Substitutions in an antibody Fv against an Acb2/Tad1 hairpin domain-containing protein

The target was an Acb2/Tad1 hairpin domain-containing protein: MDNQHRKVSGYRELNQDEIDLMNRIKAKGAELLQLQAELEQALMQQVRIKAANALENTSDHAEYERFCSAEPLRWASIGKTDIQTGLMALVRAVAQPAGV

The starting Fv, numbered sequentially along each chain: VH: EVQLLESGGGLVQPGGSLRLSCAASGFTPDFYLESWVRQAPGKGLEWVSSILVRKGFTYYADSVKGRFTISRDNSKNTLYLQMNSLRAEDTAVYYCARLAAIPRGKGGLVSVWGQGTTVTVSS VL: QAVLTQPASLSASPGASASLTCTLRSGISVGSYYIYWYQQKPGSPPQYLLRYKSDSEKQQGSGVPSRFSGSKDASANAGILLISGLQSEDEADYYCMILHLLDGVFGGGTKLTVL

Predicted complex (target, then binder):
């Protein structure tokens, strides 16, 4: 009786193996997103170092231009989004909702 | 040859907002550090924010992070500082400055400063 | 704890020399940085004087007299602005600056009085 008001339309109950797997997926996702955050921070520091060198020493311009052309911060941001959407898809695969 | 002209200063109440502008004229290199530097009455120079021109990377002093936003309109050769959630300690003359450059080619100017625009945050 | 420390004031006679120091905190080596120097007169914006890293890596600002020069004292971890042949118009505030991970970091400034 107590659970009848708590059921969401289209939701099925997960068994313990499914619950454990969903929790493992979320834990691994959090680890990967933390690594992405560390990468972003490292790239922000690299741009500062390379730009300061290039502002003060003409011999450092080529490395700064190589770094900028590679667009590493844009790719790190794409990586964050793709990790998040991939995790959402894995969670959906475990939950197997009817419809959304 | 290079001139920087600030505008947009004024009197504002705490919690208010202002947008500063800095129009540049003369030679503009492809790679330089363009900055806002402020000076409170009777105090020294304090760096506020910079934008690394070309890729648009931005940097902020801890005292203004989350409240101020530096930006640039390259088509107008104009630097901006959007200042939100203003506090009394933000009261200062705000200078637009090119703090560092090694321009490619003959434009060898390293540093230039504007005249400043005054921001007063007071009840 | 400040990144750059400058004495608050300095006095010197006309015709003499003044040596203005800019000391970096421990953990940051003066040898690794260009030290930028600026002059500011009352009611005016700062003006760039010069930057100095070494005798082979330096740049004098346009129109800045050669009596302004940069050097370093490695044992004191300090940049030095030397002003020789002092003139009354050299009376001003003087600031040092470094680009530390692209952050502009200014010293507190030194007021030079020419008596």
């Amino acid at each position: 009786m107590d659970n009848q008001h708590r059921k969401v339309s289209g939701y099925r109950e997960l068994n313990q193996d499914e619950i454990d797997l969903m929790n493992r997926i979320k834990a691994k996702g959090a680890e990967l997103l933390q690594l992405q955050a560390e990468l972003e921070q490292a790239l922000m520091q690299q741009v500062r170092i390379k730009a300061a060198n290039a502002l003060e020493n003409t011999s450092d311009h080529a490395e700064y231009e190589r770094f900028c052309s590679a667009e590493p911060l844009r790719w790190a941001s794409i990586g964050k989004t793709d990790i998040q959407t991939g995790l959402m898809a894995l969670v959906r695969a475990v939950a197997q909702p009817a419809g959304v | 040859e290079v001139q920087l002209l600030e505008s947009g200063g004024g009197l504002v109440q705490p919690g208010g907002s202002l947008r500063l502008s800095c129009a540049a004229s003369g030679f503009t290199p492809d790679f330089y550090l363009e900055s806002w530097v402020r000076q409170a009455p009777g105090k020294g120079l304090e760096w506020v924010s910079s934008i690394l021109v070309r890729k648009g990377f931005t940097y902020y002093a801890d005292s203004v992070k989350g409240r101020f936003t530096i930006s640039r309109d390259n088509s107008k050769n104009t630097l901006y500082l959007q200042m939100n959630s203003l506090r009394a300690e933000d009261t200062a003359v705000y200078y637009c400055a090119r703090l560092a450059a090694i321009p490619r080619g003959k434009g060898g100017l390293v540093s230039v400063w504007g005249q400043g625009t005054t921001v007063t945050v007071s009840s | 704890q400040a990144v750059l420390t400058q004495p608050a004031s300095l006095s010197a006679s006309p015709g003499a020399s003044a040596s203005l120091t800019c000391t970096l905190r421990s953990g940051i080596s003066v040898g690794s940085y260009y030290i930028y120097w600026y002059q500011q007169k009352p009611g005016s914006p700062p003006q760039y004087l010069l930057r100095y890293k070494s005798d082979s890596e330096k740049q004098q600002g346009s129109g800045v007299p050669s009596r302004f020069s940069g050097s370093k004292d490695a044992s004191a971890n300090a940049g030095i602005l030397l002003i020789s042949g002092l003139q009354s118009e050299d009376e001003a505030d003087y600031y040092c600056m470094i680009l530390h991970l692209l952050d502009g970091v200014f010293g507190g400034g030194t007021k030079l009085t020419v008596l």

All structures and binding outcomes here were predicted by computation, and none was measured.

1. The first mutant carried VL Arg51Tyr, at a framework position where the arginine only grazed target Leu55 and Glu56. Computed binding was essentially unchanged, and the starting design remained the template, the best design so far. The tyrosine found no lasting partner, and a few contacts shifted elsewhere, suggesting that this position contributed little.

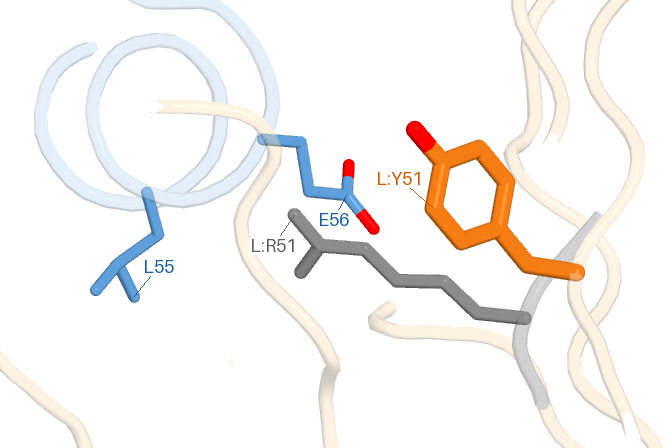
VL Arg51Tyr near target Leu55 and Glu56, with the old side chain gray, the new one orange and target residues blue. In every panel, a dashed line is a polar contact in that particular model; the description keeps to bonds found in a majority of the models.

2. VH Phe31Ile replaced a CDR-H1 ring that lay against target Ala51, Ala54, Leu55 and Tyr64. No gain or loss was predicted, and the template stayed. Isoleucine touched target Leu55, His61 and Tyr64, so one set of largely hydrophobic contacts apparently stood in for another.

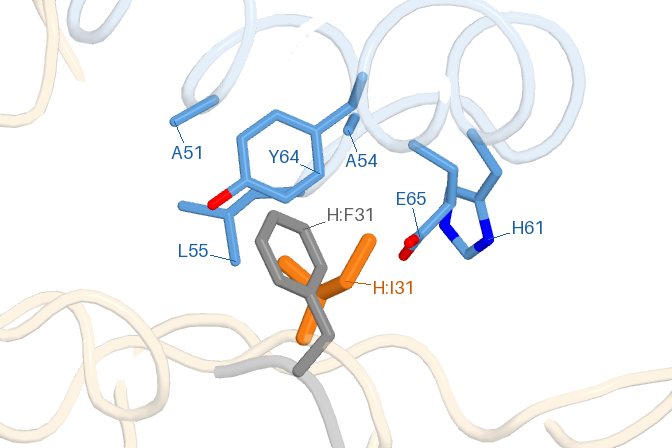
VH Phe31Ile with target Ala51, Ala54, Leu55, His61, Tyr64 and Glu65.

3. In CDR-L2, VL Glu57Tyr changed a residue that just reached target Asn57. Computed binding held level, and the substitution was set aside. Tyrosine was equally peripheral. Hydrogen bonds appeared from VL Tyr34 to target Asn57 and from VL Arg51 to the backbone of target Glu56, without evident benefit.

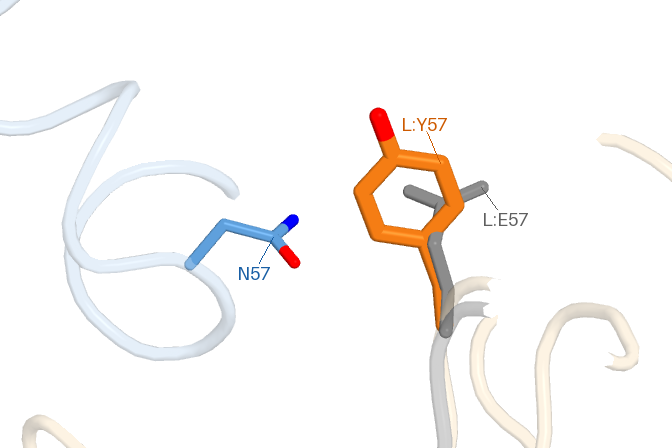
VL Glu57Tyr beside target Asn57, with the old binder laid onto the new pose.

4. VL Tyr36Phe removed the hydroxyl from a CDR-L1 tyrosine that touched target Glu56 and hydrogen-bonded to it. The result was a predicted loss, so tyrosine stayed. The mutant could not be placed reliably on the target. The hydrogen bond probably mattered, since phenylalanine has no donor to offer a carboxylate.

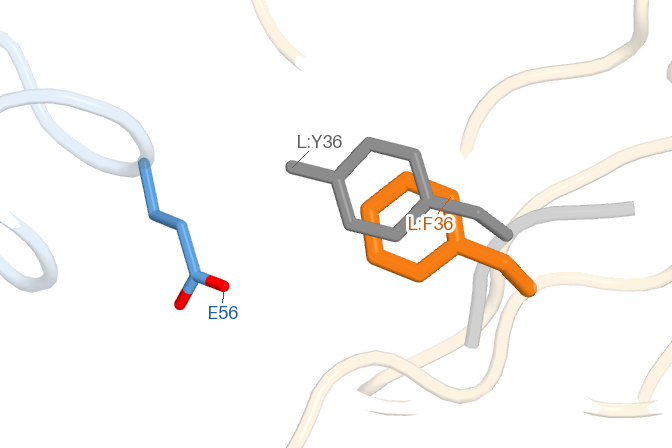
VL Tyr36Phe beside target Glu56.

5. VL Tyr34Lys put a positive charge in place of another CDR-L1 ring resting against target Glu56. Computed binding went down, and the template was retained. No dependable bound model emerged. Lysine can pair with glutamate, but a flexible chain may have been a poor replacement for the ring's broad surface.

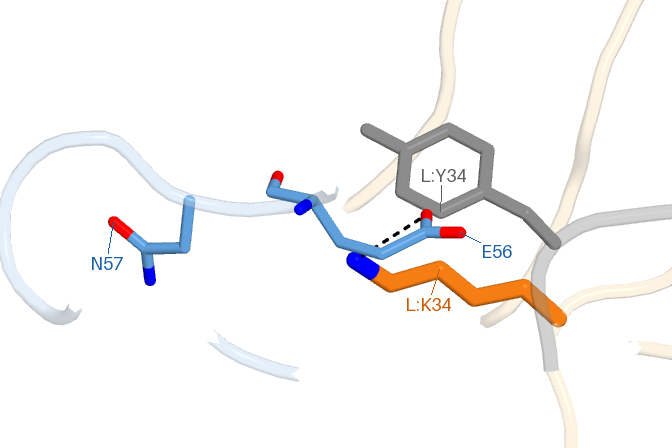
VL Tyr34Lys near target Glu56 and Asn57.

6. VH Phe57Tyr added a hydroxyl to a CDR-H2 ring in contact with target Val47 and Leu73. The prediction hardly moved, and phenylalanine was kept. Tyrosine still met target Val47, though not Leu73, while VL gained contacts with target Glu56. Either ring seemed adequate here.

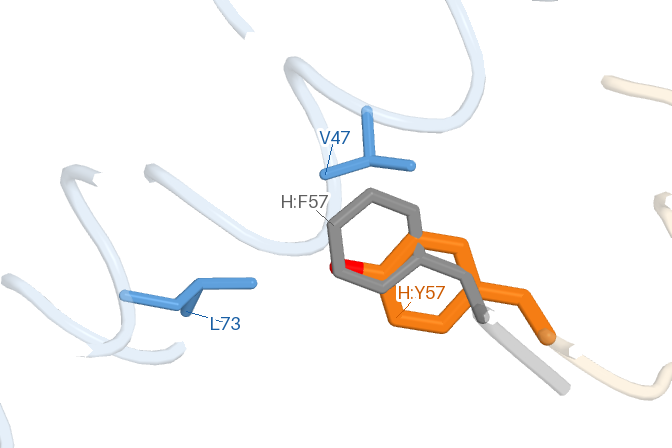
VH Phe57Tyr with target Val47 and Leu73.

7. VH Lys55Leu exchanged a CDR-H2 lysine that touched target Cys68. Computed binding went up, and this mutant became the template. Leucine nestled against target Val47, Tyr64 and Cys68, a largely nonpolar patch that probably suited a branched hydrocarbon better than a charged side chain. Elsewhere, VL Arg51 and Leu99 gained contacts with target Glu56, and VH Leu52 parted from target Tyr64.

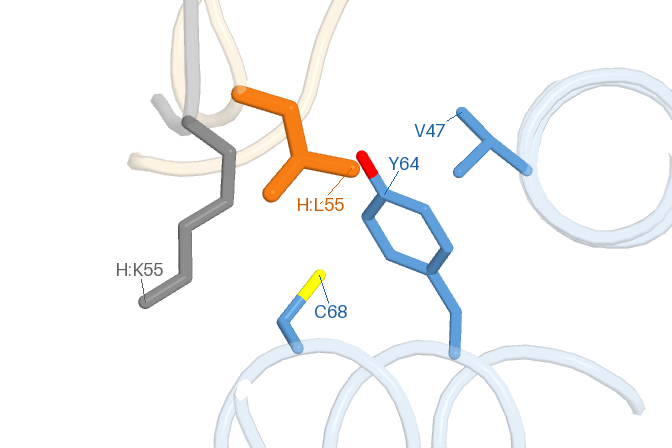
VH Lys55Leu with target Val47, Tyr64 and Cys68.

8. VH Tyr59Asn shortened a CDR-H2 side chain that lay along target Arg48. A predicted loss followed, and the substitution was dropped. Asparagine hydrogen-bonded to that arginine, while VH Leu52 lost touch with target Ala51. The new bond apparently did not make up for the ring's packing.

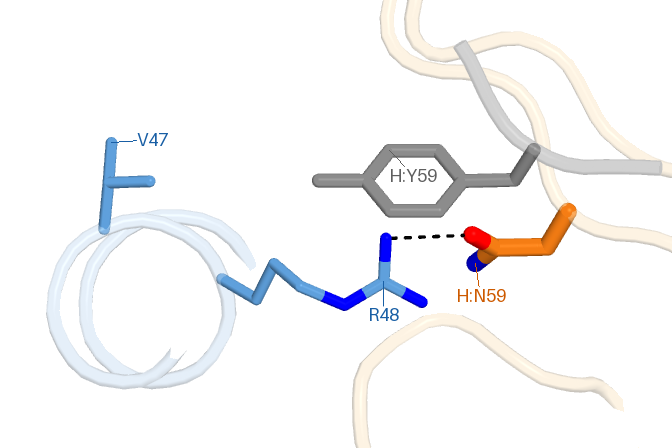
VH Tyr59Asn near target Val47 and Arg48.

9. VH Phe31Val altered the CDR-H1 ring, which in the current template touched target Ala54 and Tyr64. Computed binding stayed about the same, as did the template. Valine kept both partners and added target Leu55 and His61, so touching more residues from here did not seem to help.

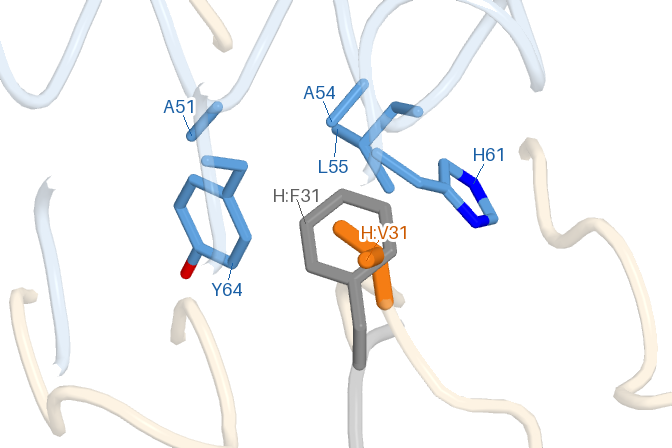
VH Phe31Val with target Ala51, Ala54, Leu55, His61 and Tyr64.

10. VH Phe31His offered a more polar ring in place of the one against target Ala54 and Tyr64. The substitution was predicted to be neutral and was not kept. Histidine contacted target Leu55 and Tyr64, again suggesting that phenylalanine supplied nothing unique.

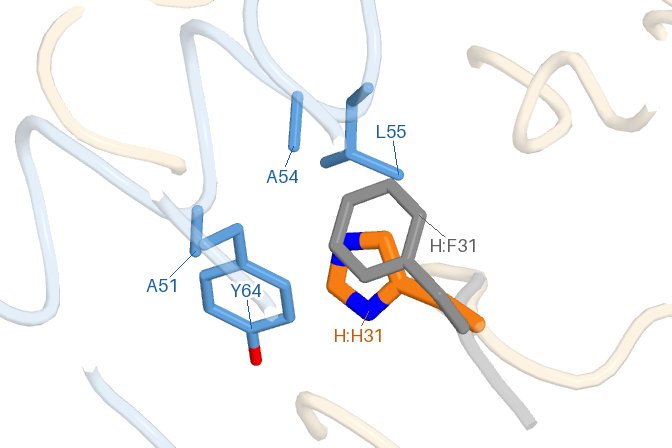
VH Phe31His with target Ala51, Ala54, Leu55 and Tyr64.

11. With VH Phe31Asn, a small amide replaced that same ring beside target Ala54 and Tyr64. This gave a predicted gain, and the substitution joined VH Leu55 in the template. Asparagine made no persistent contact with the target, so its contacts did not explain the result. An effect on loop shape was possible but unproven.

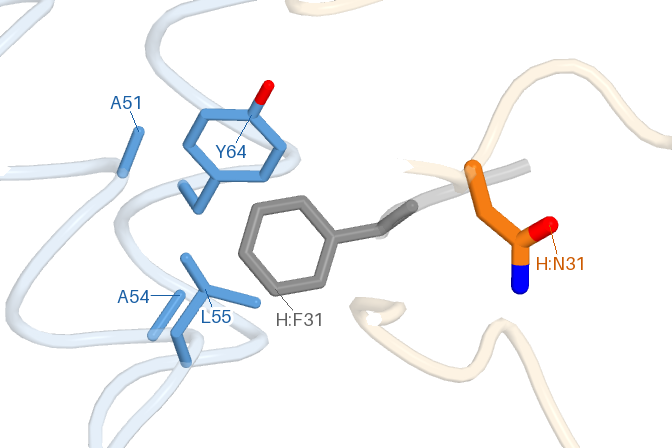
VH Phe31Asn with target Ala51, Ala54, Leu55 and Tyr64.

12. VL Tyr34Phe took the hydroxyl from a residue that now held target Glu56 through both packing and a backbone hydrogen bond. Computed binding was steady, and tyrosine remained. Phenylalanine preserved both interactions. Together with the lysine mutant, this suggested that the ring mattered here and the hydroxyl did not, in contrast to VL Tyr36.

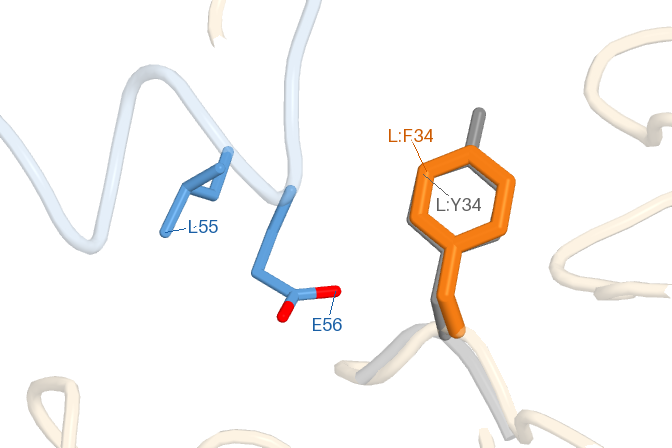
VL Tyr34Phe near target Leu55 and Glu56.

13. VH Leu52Tyr enlarged a CDR-H2 side chain that sat against target Ala51. The predicted loss was large, and leucine stayed. No trustworthy arrangement of the complex was found. Crowding was a plausible cause, because a long, rigid ring might not fit where leucine met the target helix.

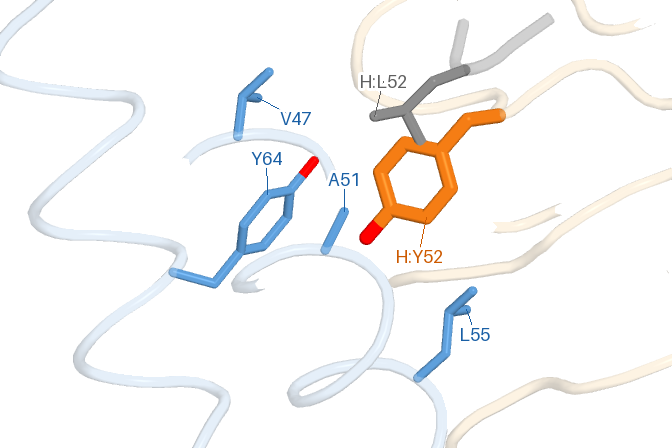
VH Leu52Tyr with target Val47, Ala51, Leu55 and Tyr64.

14. In CDR-L3, VL Leu101Phe changed a residue that leaned on target Arg48 and hydrogen-bonded to it through its own backbone. Computed binding fell, leaving the template as it was. Phenylalanine still touched the arginine but lost the hydrogen bond, perhaps because its bulk displaced the loop.

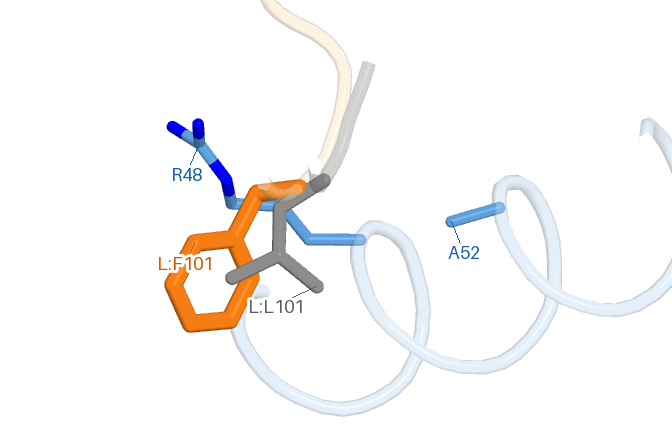
VL Leu101Phe near target Arg48 and Ala52.

15. VH Arg54Val removed a CDR-H2 arginine that, in this template, formed a salt bridge with target Glu65 and touched target Cys68. The mutant showed a predicted loss and was discarded. Valine made no stable contact, presumably lacking both the reach and the charge that this site called for.

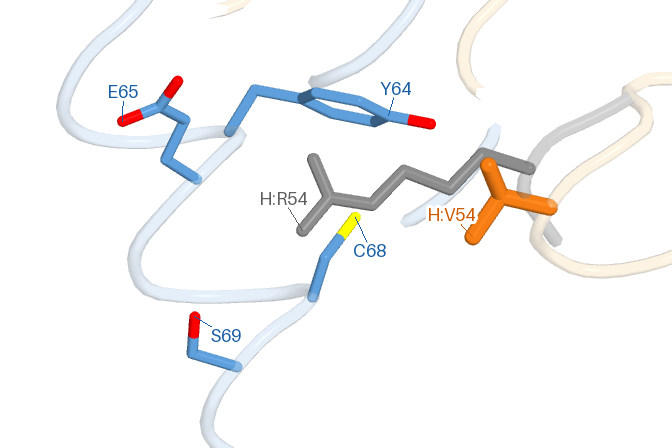
VH Arg54Val with target Tyr64, Glu65, Cys68 and Ser69.

16. VH Tyr59Phe removed the hydroxyl from the ring lying along target Arg48. Computed binding rose, and the substitution entered the template. Phenylalanine kept that contact. VH Phe57 also met target Arg48 while leaving target Leu73, and VL Leu101 stopped packing against the arginine. Given the asparagine result, the site appeared to favor an aromatic face over a polar group.

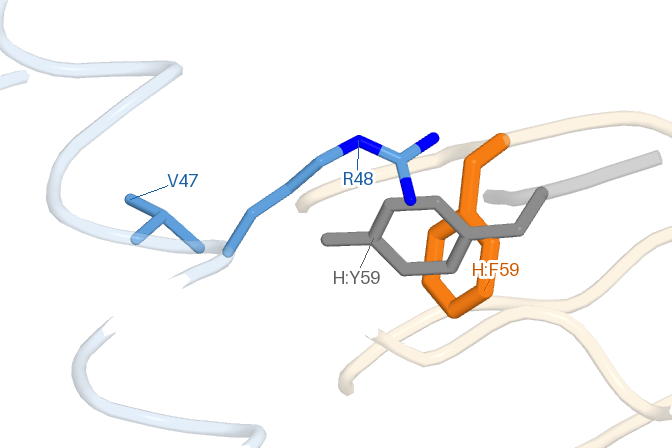
VH Tyr59Phe near target Val47 and Arg48.

17. VL Tyr33Phe altered a CDR-L1 ring that bordered target Glu56. Neither gain nor loss was predicted, so the template stood. Phenylalanine only brushed the glutamate, and VL Leu99 lost contact with target Leu55, suggesting that neither contact was critical.

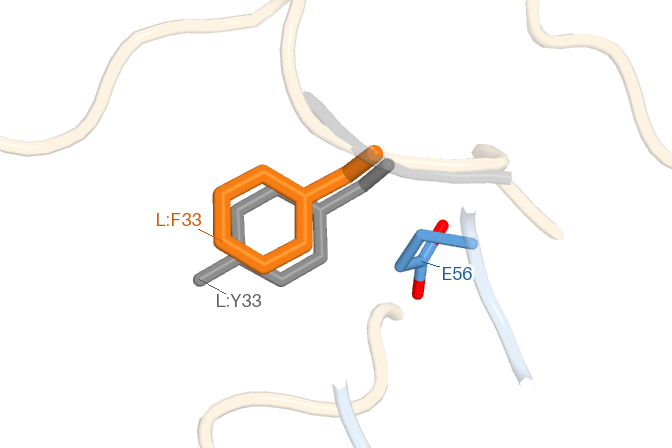
VL Tyr33Phe beside target Glu56.

18. VL Leu101Glu introduced an acid at the residue whose backbone hydrogen-bonded to target Arg48. Computed binding showed no real change, and leucine was retained. Glutamate preserved the bond that phenylalanine had lost, so backbone placement probably counted for more here than hydrophobicity or charge.

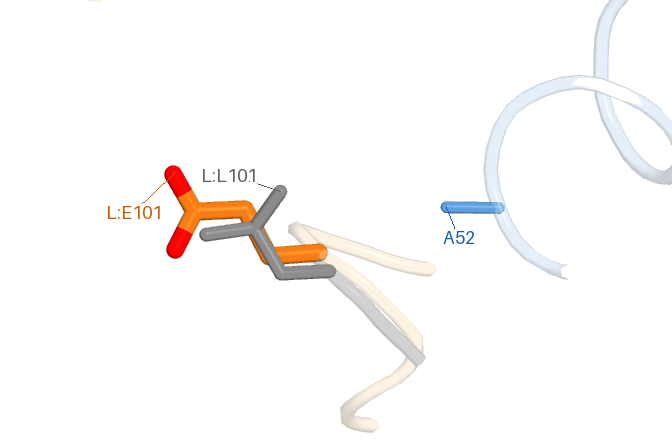
VL Leu101Glu near target Ala52.

The best design was mutant 16, which combined VH Phe31Asn, Lys55Leu and Tyr59Phe with an unchanged VL. It showed a large predicted gain over the start, and its interface was modelled with moderate confidence.

Its sequence: VH: EVQLLESGGGLVQPGGSLRLSCAASGFTPDNYLESWVRQAPGKGLEWVSSILVRLGFTFYADSVKGRFTISRDNSKNTLYLQMNSLRAEDTAVYYCARLAAIPRGKGGLVSVWGQGTTVTVSS VL: QAVLTQPASLSASPGASASLTCTLRSGISVGSYYIYWYQQKPGSPPQYLLRYKSDSEKQQGSGVPSRFSGSKDASANAGILLISGLQSEDEADYYCMILHLLDGVFGGGTKLTVL

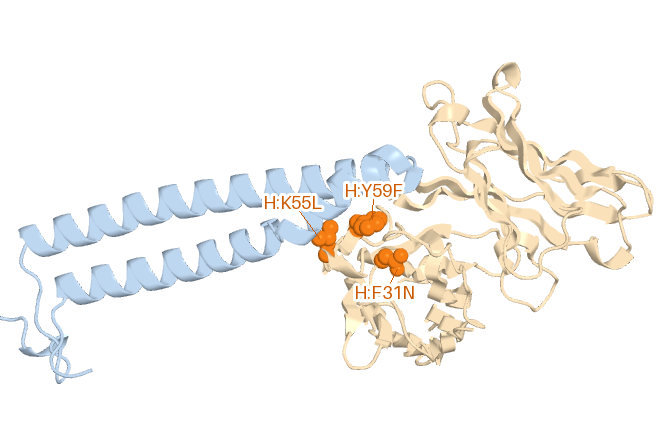
The whole final complex, with the target pale blue, the binder pale orange and the side chains that differ from the start as orange spheres.

Against this mostly helical site, the predictions favored a largely hydrophobic CDR-H2. That meant leucine at VH 55 against target Val47, Tyr64 and Cys68, leucine at VH 52 against target Ala51, an aromatic ring at VH 57, and phenylalanine at VH 59 along target Arg48. At VH 31 they preferred asparagine, which made no lasting contact, to every tested residue that touched the target. VH Ile102 and VL Leu102 also covered the helix around target Ala51, although neither was varied.

Around that core, the predictions favored specific partners for the target's charges. Target Glu65 paired with VH Arg54, while target Glu56 appeared to want a ring at VL 34 and, at least in the starting design, a hydroxyl at VL 36. Target Arg48 took a backbone hydrogen bond from VL 101 and a salt bridge from the untested VL Asp103.

The substitutions to avoid, by these predictions, were a bulky ring at VH 52 above all, phenylalanine at VL 101, loss of the ring at VH 59 or VL 34, and removal of the VH Arg54 side chain or the VL Tyr36 hydroxyl.